Designing a minibinder against NusG

The site on this target, the antitermination protein NusG from a Bacteroidota bacterium, is a broad, mostly nonpolar surface interrupted by lysine, glutamine and threonine side chains and exposed backbone. A binder has to cover the oily parts without leaving buried polar groups short of partners. Every structure and every shift in binding described here comes from a computer model's assessment of predicted interfaces, not from measurement.

Target sequence: MEKEKKWFAVYTAPKAEKKVSIRLEQQGIDHYLPVQKRLKQWSDRKKWVEEPLFRSYLFVHISEAHYYPVLNTHGVVKFISFGGTAASIPDFQIETIRRLLMESTDIEITMEDFTPGTPVEVIAGPLMGTLGELISFRGEKRIAVKIHTLDTSVLINIPEQFVAPLKDERKLALLDSLRTPKFVGRTRELG

Starting binder: QEEFDMDPGDFLFFFILFLVTLLIISSEEISEEEREEIERMFRAFERGNPREFFFLYQEFLRRQQ

Predicted starting complex, target first:
């Protein structure tokens, strides 16, 4: 009767992510709200603040018995669903997110254009080996991975000591393939 | 423009999860089969086809285990 727990994503009301997390914990419902620490300026001091990685989303690890308790939690709007059924998320995906955040990485998705930067490689941390461009975006240095066909970039804050200028011609060619909507790594031309 | 078994915001959310996964696995050598799967997922997203994308994404993640 009782099925194994699976991961699902829920959509929350804006800025309700932490409140929903607390309410789920009070009910004993297994969940995960990925957060990143950011240093914020308050008046004449600075304070570390934890902010959700995915605004308005968090994950729950539940069986069917907890579907309605989760849905009825104040601040939860809906389960992320496909074809009217809550879409389960494999454990691997959750562990990938945990791995990314253990290295204190800051990620942003943007459709804004920016000036192309210096090619770099990540030389330390869980994103070691990632190729991108070191750019300055809103006063912060970031690694950009451009997805040309979507006019979309994934921006990642990585400590400067974790990146090095990319001079390897094979890796530079690979980086150029990312800019022409080709697959990362060894590539064939997209069809 | 949007063909929906899935809300557009939720579709974008899963695409972002896919990109996060690619960032992690890009530090490893990717097999030809994996490369072809990834190409199909990009095309499904470009076409705005959440049914095809979600099916391919679930299969891709299963193989990563």
């Amino acid at each position: 009767m009782e099925k194994e727990k699976k991961w699902f994503a829920v959509y929350t009301a804006p800025k309700a992510e932490k409140k929903v997390s607390i309410r789920l914990e009070q009910q004993g419902i297994d969940h995960y709200l990925p957060v990143q620490k950011r240093l914020k300026q308050w008046s004449d001091r600075k304070k570390w603040v934890e902010e959700p990685l995915f605004r308005s989303y968090l994950f729950v690890h539940i069986s069917e018995a907890h579907y309605y308790p989760v849905l009825n939690t104040h601040g939860v709007v809906k389960f992320i669903s496909f074809g009217g059924t809550a879409a389960s998320i494999p454990d691997f995906q959750i562990e990938t997110i945990r791995r990314l955040l253990m290295e204190s990485t800051d990620i942003e998705i943007t459709m804004e254009d920016f000036t192309p930067g210096t090619p770099v490689e990540v030389i330390a941390g869980p994103l070691m080996g990632t190729l991108g461009e070191l750019i300055s975006f809103r006063g912060e240095k970031r690694i950009a991975v451009k997805i040309h066909t979507l006019d979309t970039s994934v921006l990642i804050n990585i400590p400067e000591q974790f990146v090095a200028p990319l001079k390897d011609e094979r890796k530079l060619a690979l980086l150029d393939s990312l800019r022409t909507p080709k697959f990362v790594g060894r590539t064939r031309e997209l069809g | 423009q949007e063909e929906f078994d899935m809300d557009p915001g939720d579709f974008l959310f899963f695409f972002i999860l896919f990109l996060v996964t690619l960032l992690i696995i890009s530090s490893e050598e990717i097999s030809e089969e994996e490369r072809e799967e990834i190409e199909r997922m990009f095309r499904a997203f470009e076409r705005g086809n959440p049914r095809e994308f979600f099916f391919l994404y679930q299969e891709f993640l299963r193989r990563q285990q």

The binder has 65 residues and three helices. Its first helix lies along the target, with the third making further contacts beside it. Each design modifies the best design so far, initially the starting binder, and is compared with it. Changes always refer to binder positions.

Design 1. With p.Asp10Asn + p.Glu39Ser, the binder is predicted to hold the target far less firmly. Binder Asp10, in the first helix, forms a salt bridge with target Lys78 and rests against target Ile80, while Glu39, in the second helix, has no stable contact. The variant yields no reliable bound structure. Asparagine keeps aspartate's shape but drops its charge, making the salt bridge the likelier casualty, though the two changes are not separated. Neither is kept.

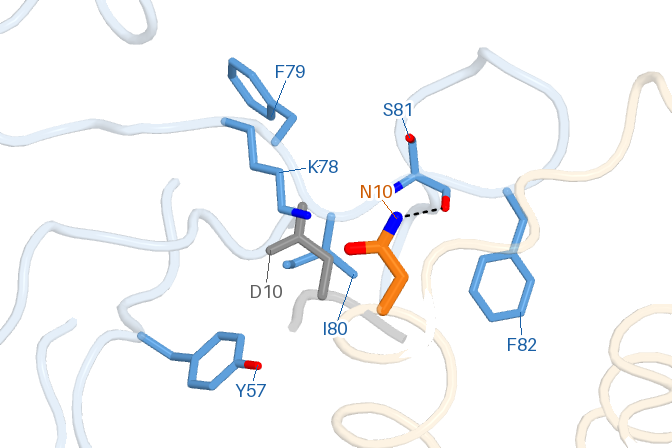
The p.Asp10Asn change near target Lys78 and Ile80, with the old side chain gray, the new one orange and target residues blue. Dashes in these pictures mark polar contacts in a single prediction; the description keeps to bonds found in a majority of the models.

Design 2. Should p.Asp10Tyr be adopted, the target is expected to be held much more weakly. This time position 10 changes alone, and the model cannot settle on a binding arrangement. Tyrosine is bulky and neutral, so it cannot pair with target Lys78 as a carboxylate does. Lost charge would fit both replacements tried here, with crowding a possible extra cost. Asp10 stays.

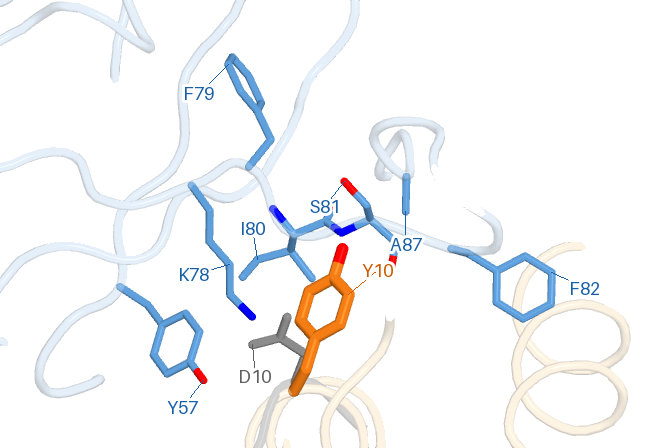
The p.Asp10Tyr change, overlaid on the earlier pose, near target Lys78, Ile80 and Ser81.

Design 3. Per the model, p.Phe13Tyr + p.Leu61Lys probably lowers affinity sharply. Binder Phe13, in the first helix, sits among target Ala9, Phe54, Tyr57 and Phe59, and Leu61, in the third, lies against target Pro90. No dependable complex emerges afterward. A hydroxyl in the aromatic pocket and a charge beside proline could each be costly to strip of water, and either might be responsible. Both are dropped.

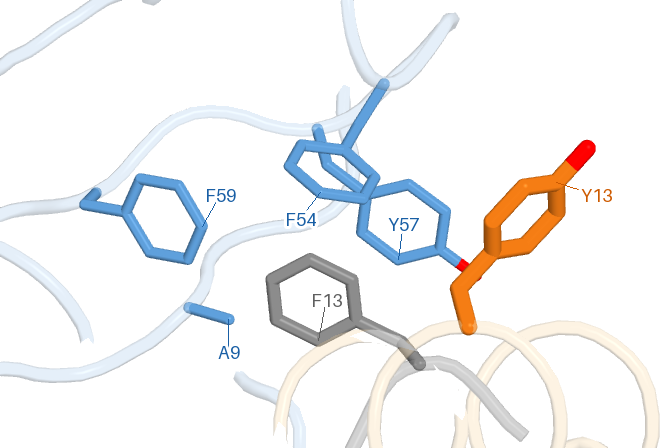
The p.Phe13Tyr change among target Ala9, Phe54, Tyr57 and Phe59.

Design 4. In the prediction, p.Asp10Asn + p.Leu17Gln may render the binder far less potent at binding than the best design so far. Besides removing the charge facing target Lys78, this puts an amide where Leu17, in the first helix, meets target Phe54 and Gln93. The binder's placement becomes uncertain. Since Asn10 already appears in a much poorer design, little can be concluded about Gln17 itself. The pair is set aside.

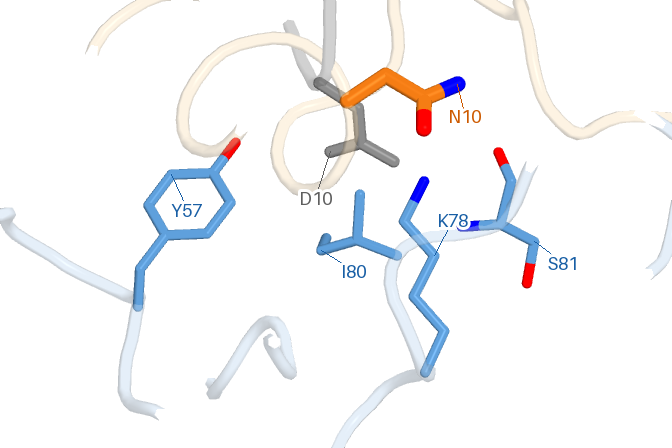
The p.Asp10Asn change, overlaid on the earlier pose, near target Lys78 and Ile80.

Design 5. If p.Glu39Tyr is introduced, the computed verdict for binding is essentially no change. Neither glutamate nor tyrosine makes a lasting target contact from this second-helix position. Its tolerance of such different chemistry supports the inference that position 10 caused the loss in design 1. The starting binder remains the best design so far.

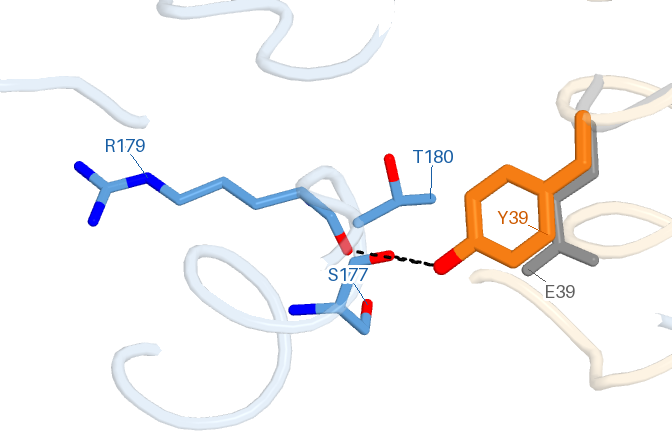
The p.Glu39Tyr change, with the old binder overlaid on the new pose, shown with target Ser177, Arg179 and Thr180.

Design 6. With p.Thr21Gln + p.Leu22Asp, the modelled binder grips the target much less firmly. In the first helix, Thr21 hydrogen-bonds to target Gln93, while Leu22 has no persistent contact. The variant cannot be placed with confidence. Glutamine may be too long to preserve the bond, or aspartate, a poor helix former, may unsettle the main binding helix. Neither change goes forward.

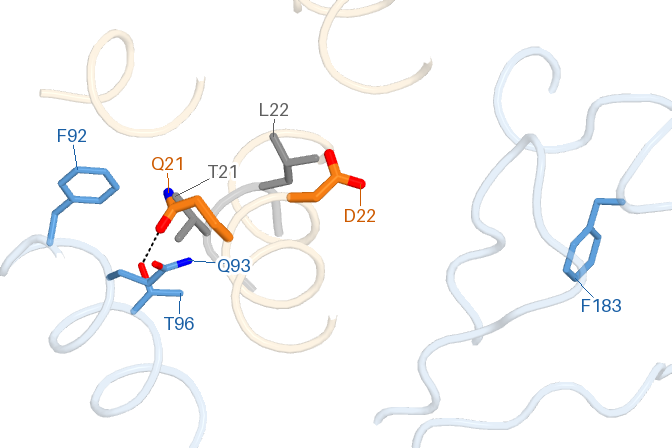
The p.Thr21Gln + p.Leu22Asp changes, shown with target Phe92, Gln93, Thr96 and Phe183.

Design 7. Should p.Thr21Asn + p.Phe54Tyr be adopted, the target is predicted to be held more tightly. Binder Asn21 keeps the hydrogen bond to target Gln93 and also bonds to and rests on target Thr96, plausibly because its short amide can both donate and accept. In the third helix, Tyr54 retains the contact with target Phe82, adds Ala87 and hydrogen-bonds to the Ser88 backbone. Elsewhere, binder Val20 reaches target Phe54, and binder Glu46 gains a contact with target Ser177 and a salt bridge with Lys182, while binder Gly9 loses its backbone bond to target Tyr57. The two changes share the credit, and this becomes the best design so far.

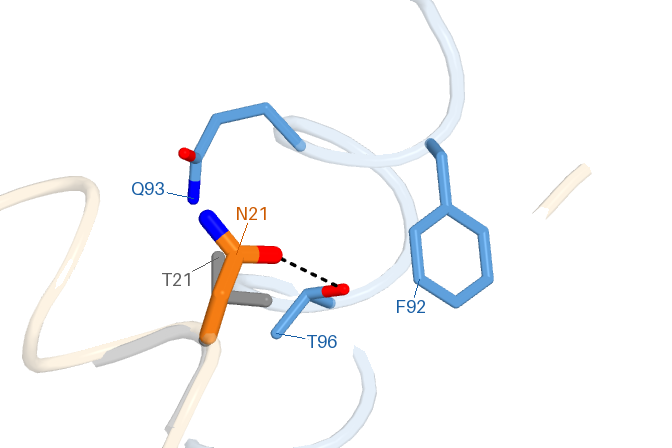
The p.Thr21Asn change, with the old binder overlaid on the new pose, near target Phe92, Gln93 and Thr96.

Design 8. Per the model, p.Leu17His + p.Glu39Tyr probably reduces affinity greatly. Binder Leu17 now nestles against target Phe54, Phe59 and Gln93, with a backbone hydrogen bond to Gln93. The variant has no trustworthy bound structure. Because Tyr39 made little difference alone, suspicion falls on histidine, whose rigid, polar ring seems ill suited to this oily spot. Both changes are discarded.

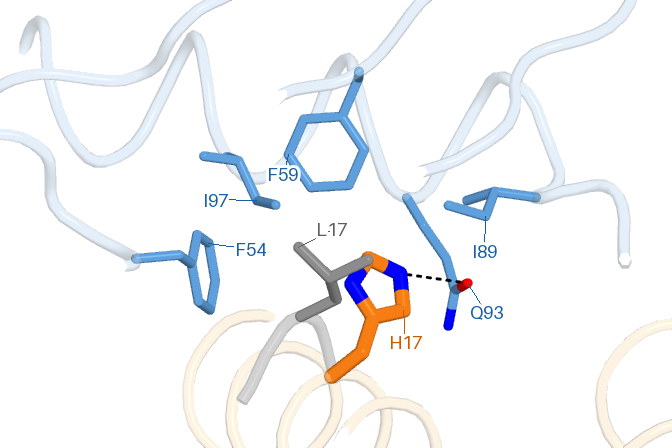
The p.Leu17His change near target Phe54, Phe59 and Gln93.

Design 9. By computation, p.Ile24Val may make the binder more potent at binding than the best design so far. At the end of the first helix, Ile24 touches target Thr96, Arg99 and Leu100. Valine, one carbon smaller, keeps only Thr96 and Leu100. Binder Ile30 gains a contact with target Pro126, and the salt bridge from binder Glu46 to target Lys182 disappears. The smaller side chain may let the helix and following loop seat better, although the contacts do not establish this. Val24 is carried forward.

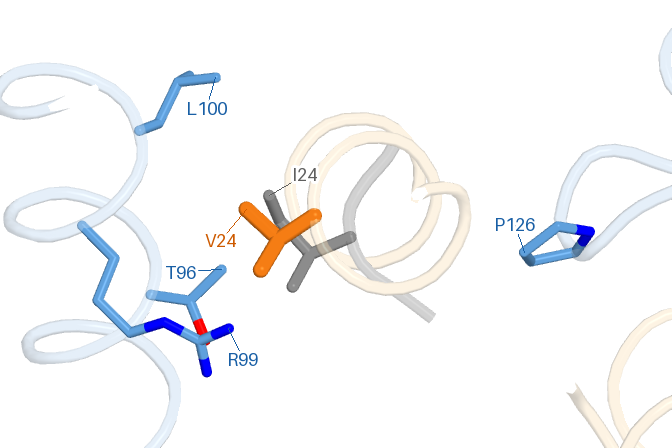
The p.Ile24Val change near target Thr96, Arg99, Leu100 and Pro126.

Design 10. If p.Asn21Thr + p.Tyr54Phe is introduced, the predicted verdict is severe impairment. This reverses design 7 while retaining Val24. Binder Thr21 bonds to target Gln93 but no longer to Thr96. Position 54 touches target Phe82 and Ala87 either way, and the tyrosine's bond to Ser88 was already absent. Binder Gly9 regains its bond to target Tyr57, but binder Pro8, Ile30 and Tyr57 lose contact with target Phe183, Pro126 and Pro90, respectively. The lost Thr96 bond is a plausible cause, though the pair is again tested together. Asn21 and Tyr54 stay.

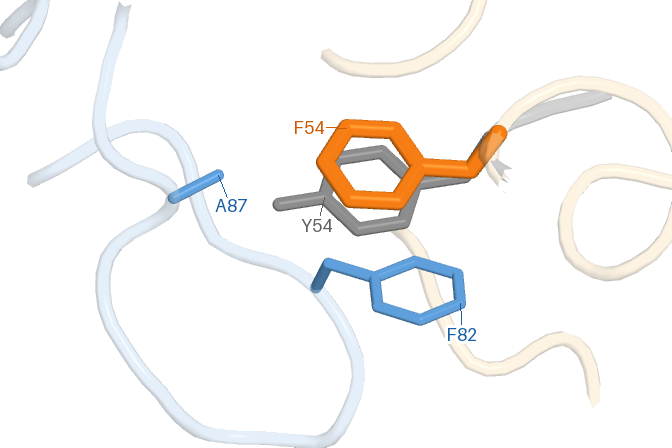
The p.Tyr54Phe change, with the old binder overlaid on the new pose, beside target Phe82 and Ala87.

Design 11. With p.Glu3Asp + p.Ser27Glu, the binder is expected to hold the target more firmly. Both positions lie in loops and previously make no regular contact. Asp3 still makes none, and Glu27 only grazes target Pro126. Elsewhere, binder Ile16 and Leu19 pick up target Ile109 and Val154, respectively, while binder Pro8 leaves target Phe183. The altered residues' own contacts do not explain the gain, which may reflect better seating of the first helix. Both changes join the best design so far.

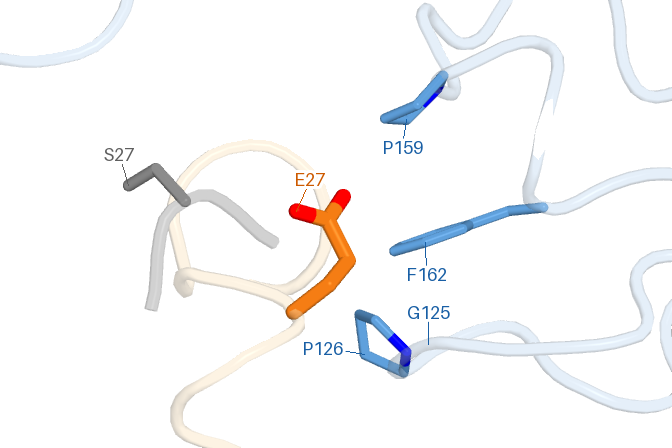
The p.Ser27Glu change, with the old binder overlaid on the new pose, near target Gly125 and Pro126.

Design 12. Should p.Gly9Asn + p.Ile16Gln be adopted, the modelled hold on the target will be far weaker. Both lie in the first helix. Gly9 only skims target Tyr57 and Gly191, whereas Asn9 makes a backbone hydrogen bond to that tyrosine. Gln16 keeps isoleucine's contact with target Phe54 but loses Ile109. Hydrogen bonds also vanish from binder Asp10 to the target Ser81 backbone, from the binder Leu17 backbone to target Gln93, and from binder Asn21 to target Thr96. An amide on a nonpolar patch could disturb the whole helix, but Asn9 may contribute too. Neither is retained.

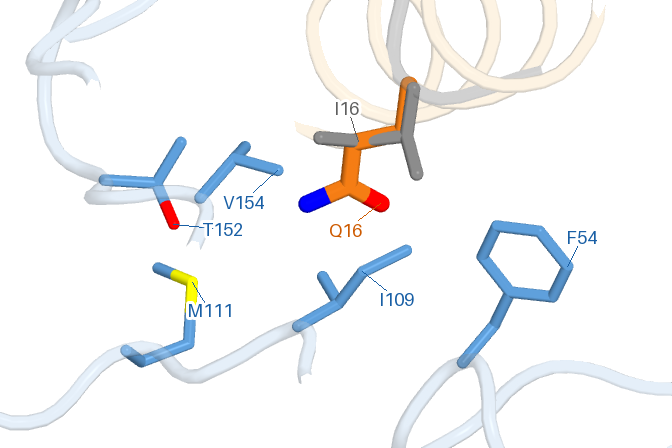
The p.Ile16Gln change near target Phe54, Ile109, Met111 and Val154.

Design 13. Per the model, p.Gly9Asn + p.Glu46Lys probably lowers affinity. Binder Asn9 now merely brushes target Tyr57. In the second helix, Lys46 rests on target Ser177, where glutamate had no consistent contact. The binder shifts position, with its Tyr54 bonding to the target Ser88 backbone and its Leu61 reaching target Phe92, so these added contacts do not explain the decline. The milder loss suggests that Gln16 added to the damage in design 12. Both changes are left out.

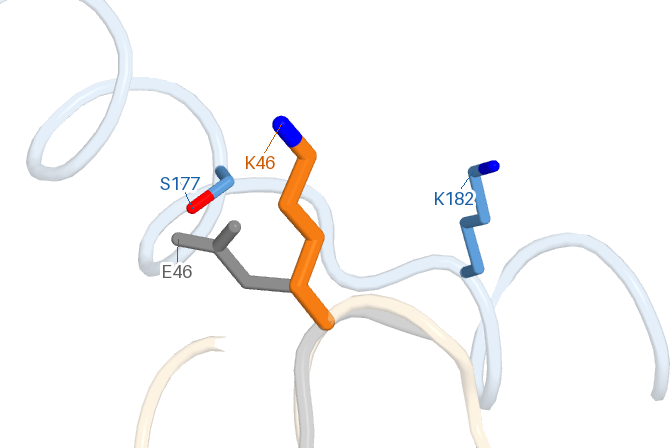
The p.Glu46Lys change, with the old binder overlaid on the new pose, near target Ser177 and Lys182.

Design 14. In the model, p.Glu39Arg + p.Leu61Val may leave the binder about as potent at binding as the best design so far. Position 39 stays out of steady contact despite the reversed charge. Binder Val61 keeps leucine's contacts with target Pro90 and Gln93 and adds Phe92, suggesting that either nonpolar side chain can cover this patch. With no clear gain, neither change is adopted.

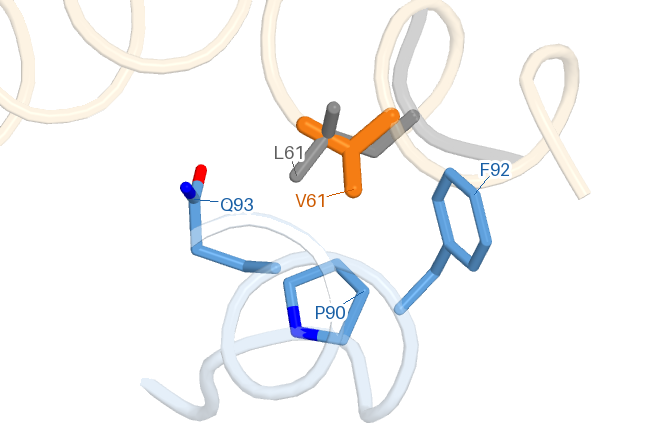
The p.Leu61Val change, with the old binder overlaid on the new pose, beside target Pro90, Phe92 and Gln93.

Design 15. If p.Arg51Met + p.Tyr54Ser is introduced, the computed verdict is major impairment. In the third helix, Arg51 and Tyr54 both lean on target Phe82, and Tyr54 also covers target Ala87. No convincing complex is found for the variant. Serine offers a hydroxyl without the ring's broad surface, and methionine lacks arginine's flat, charged tip, so either could weaken this patch. Arg51 and Tyr54 remain.

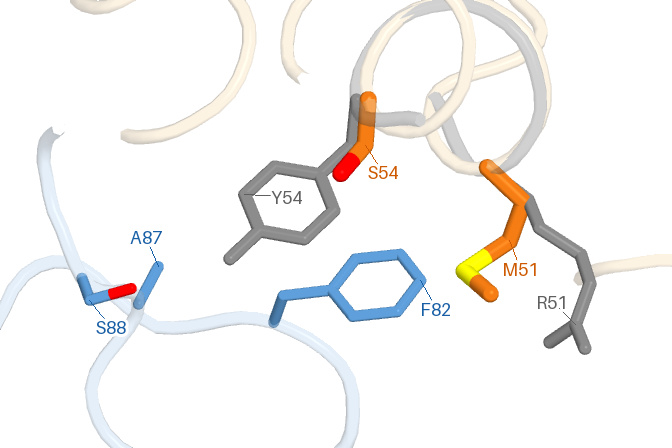
The p.Arg51Met + p.Tyr54Ser changes, overlaid on the earlier pose, near target Phe82, Ala87 and Ser88.

Design 16. With p.Phe13Thr + p.Phe45His, the binder is predicted to hold the target far more loosely. Binder Phe13 fills the pocket formed by target Ala9, Phe54, Tyr57, Phe59 and Ile80, while Phe45, in the second helix, covers target Thr149 and Leu150. Afterward the binding arrangement is unresolved. Threonine would likely leave a cavity, and histidine brings polarity to a second nonpolar contact, so the blame cannot be divided. Both are rejected.

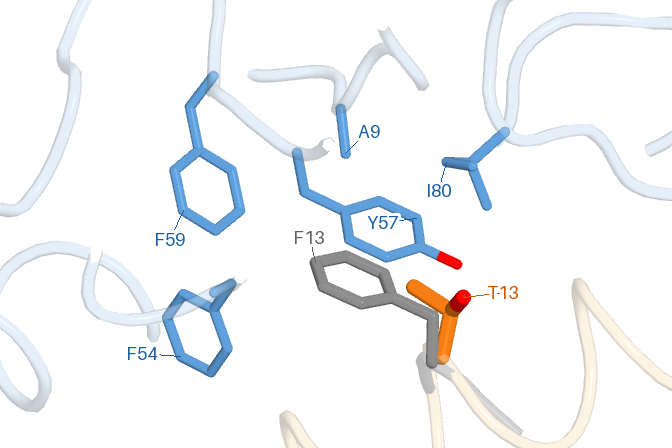
The p.Phe13Thr change, overlaid on the earlier pose, among target Ala9, Phe54, Tyr57, Phe59 and Ile80.

Design 17. Should p.Phe13Leu be adopted, the target is expected to be held much more weakly. This change alone removes the ring from the same pocket, and the model finds no secure placement. Leucine is still nonpolar, so hydrophobicity by itself appears insufficient. A pocket fitted to a flat, unsubstituted ring would be consistent with the tyrosine, threonine and leucine variants alike. Phe13 stays.

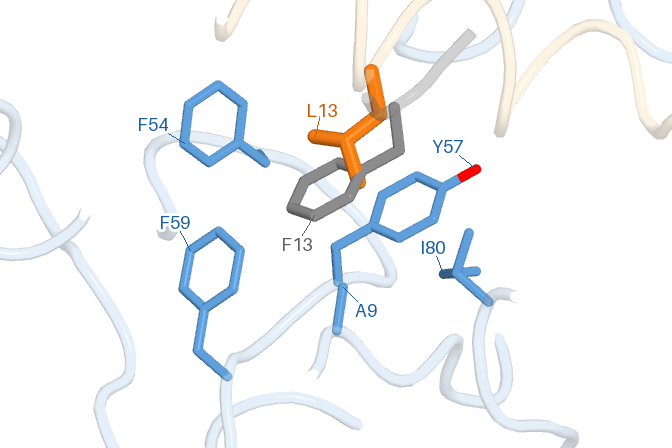
The p.Phe13Leu change among target Ala9, Phe54, Tyr57, Phe59 and Ile80.

The best design overall is design 11, which carries p.Glu3Asp + p.Thr21Asn + p.Ile24Val + p.Ser27Glu + p.Phe54Tyr. Its predicted binding is far better than that of the starting binder, and its interface is modelled with confidence.

Final binder: QEDFDMDPGDFLFFFILFLVNLLVISEEEISEEEREEIERMFRAFERGNPREFYFLYQEFLRRQQ

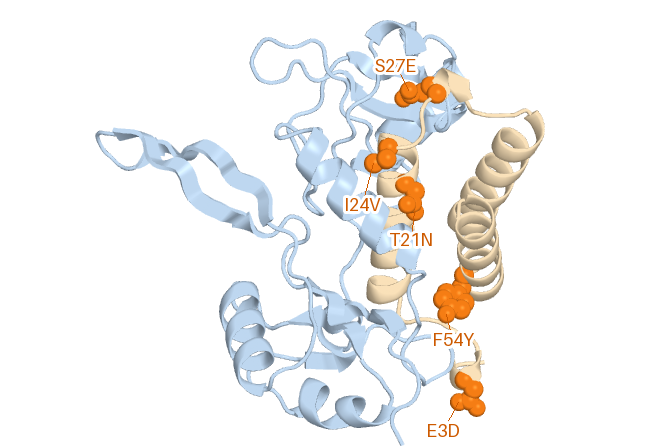
The whole final complex, with the target pale blue, the binder pale orange and side chains that differ from the start as orange spheres.

The predictions favor an interface anchored on the binder's first helix. The clearest requirements, each supported by a single change, are aspartate at 10, facing target Lys78, and phenylalanine at 13, in the target's aromatic pocket. Valine is preferred to isoleucine at 24, against target Thr96 and Leu100.

Paired changes give less certain support for nonpolar side chains at binder positions 16 and 17, over target Phe54, and for Asn21, bonding to target Gln93 and Thr96, together with Tyr54 against target Phe82. They also favor keeping Arg51 beside Phe82, Phe45 on target Leu150, and leucine or valine at 61 by target Pro90. Binder Asp3 and Glu27 help as a pair for unclear reasons, while position 39 appears tolerant.

The predictions argue against neutralizing position 10, replacing the ring at 13 or putting polar groups on the oily patches. An extra contact is not enough to justify a change, since the favored designs seem to be those that keep the whole first helix well seated.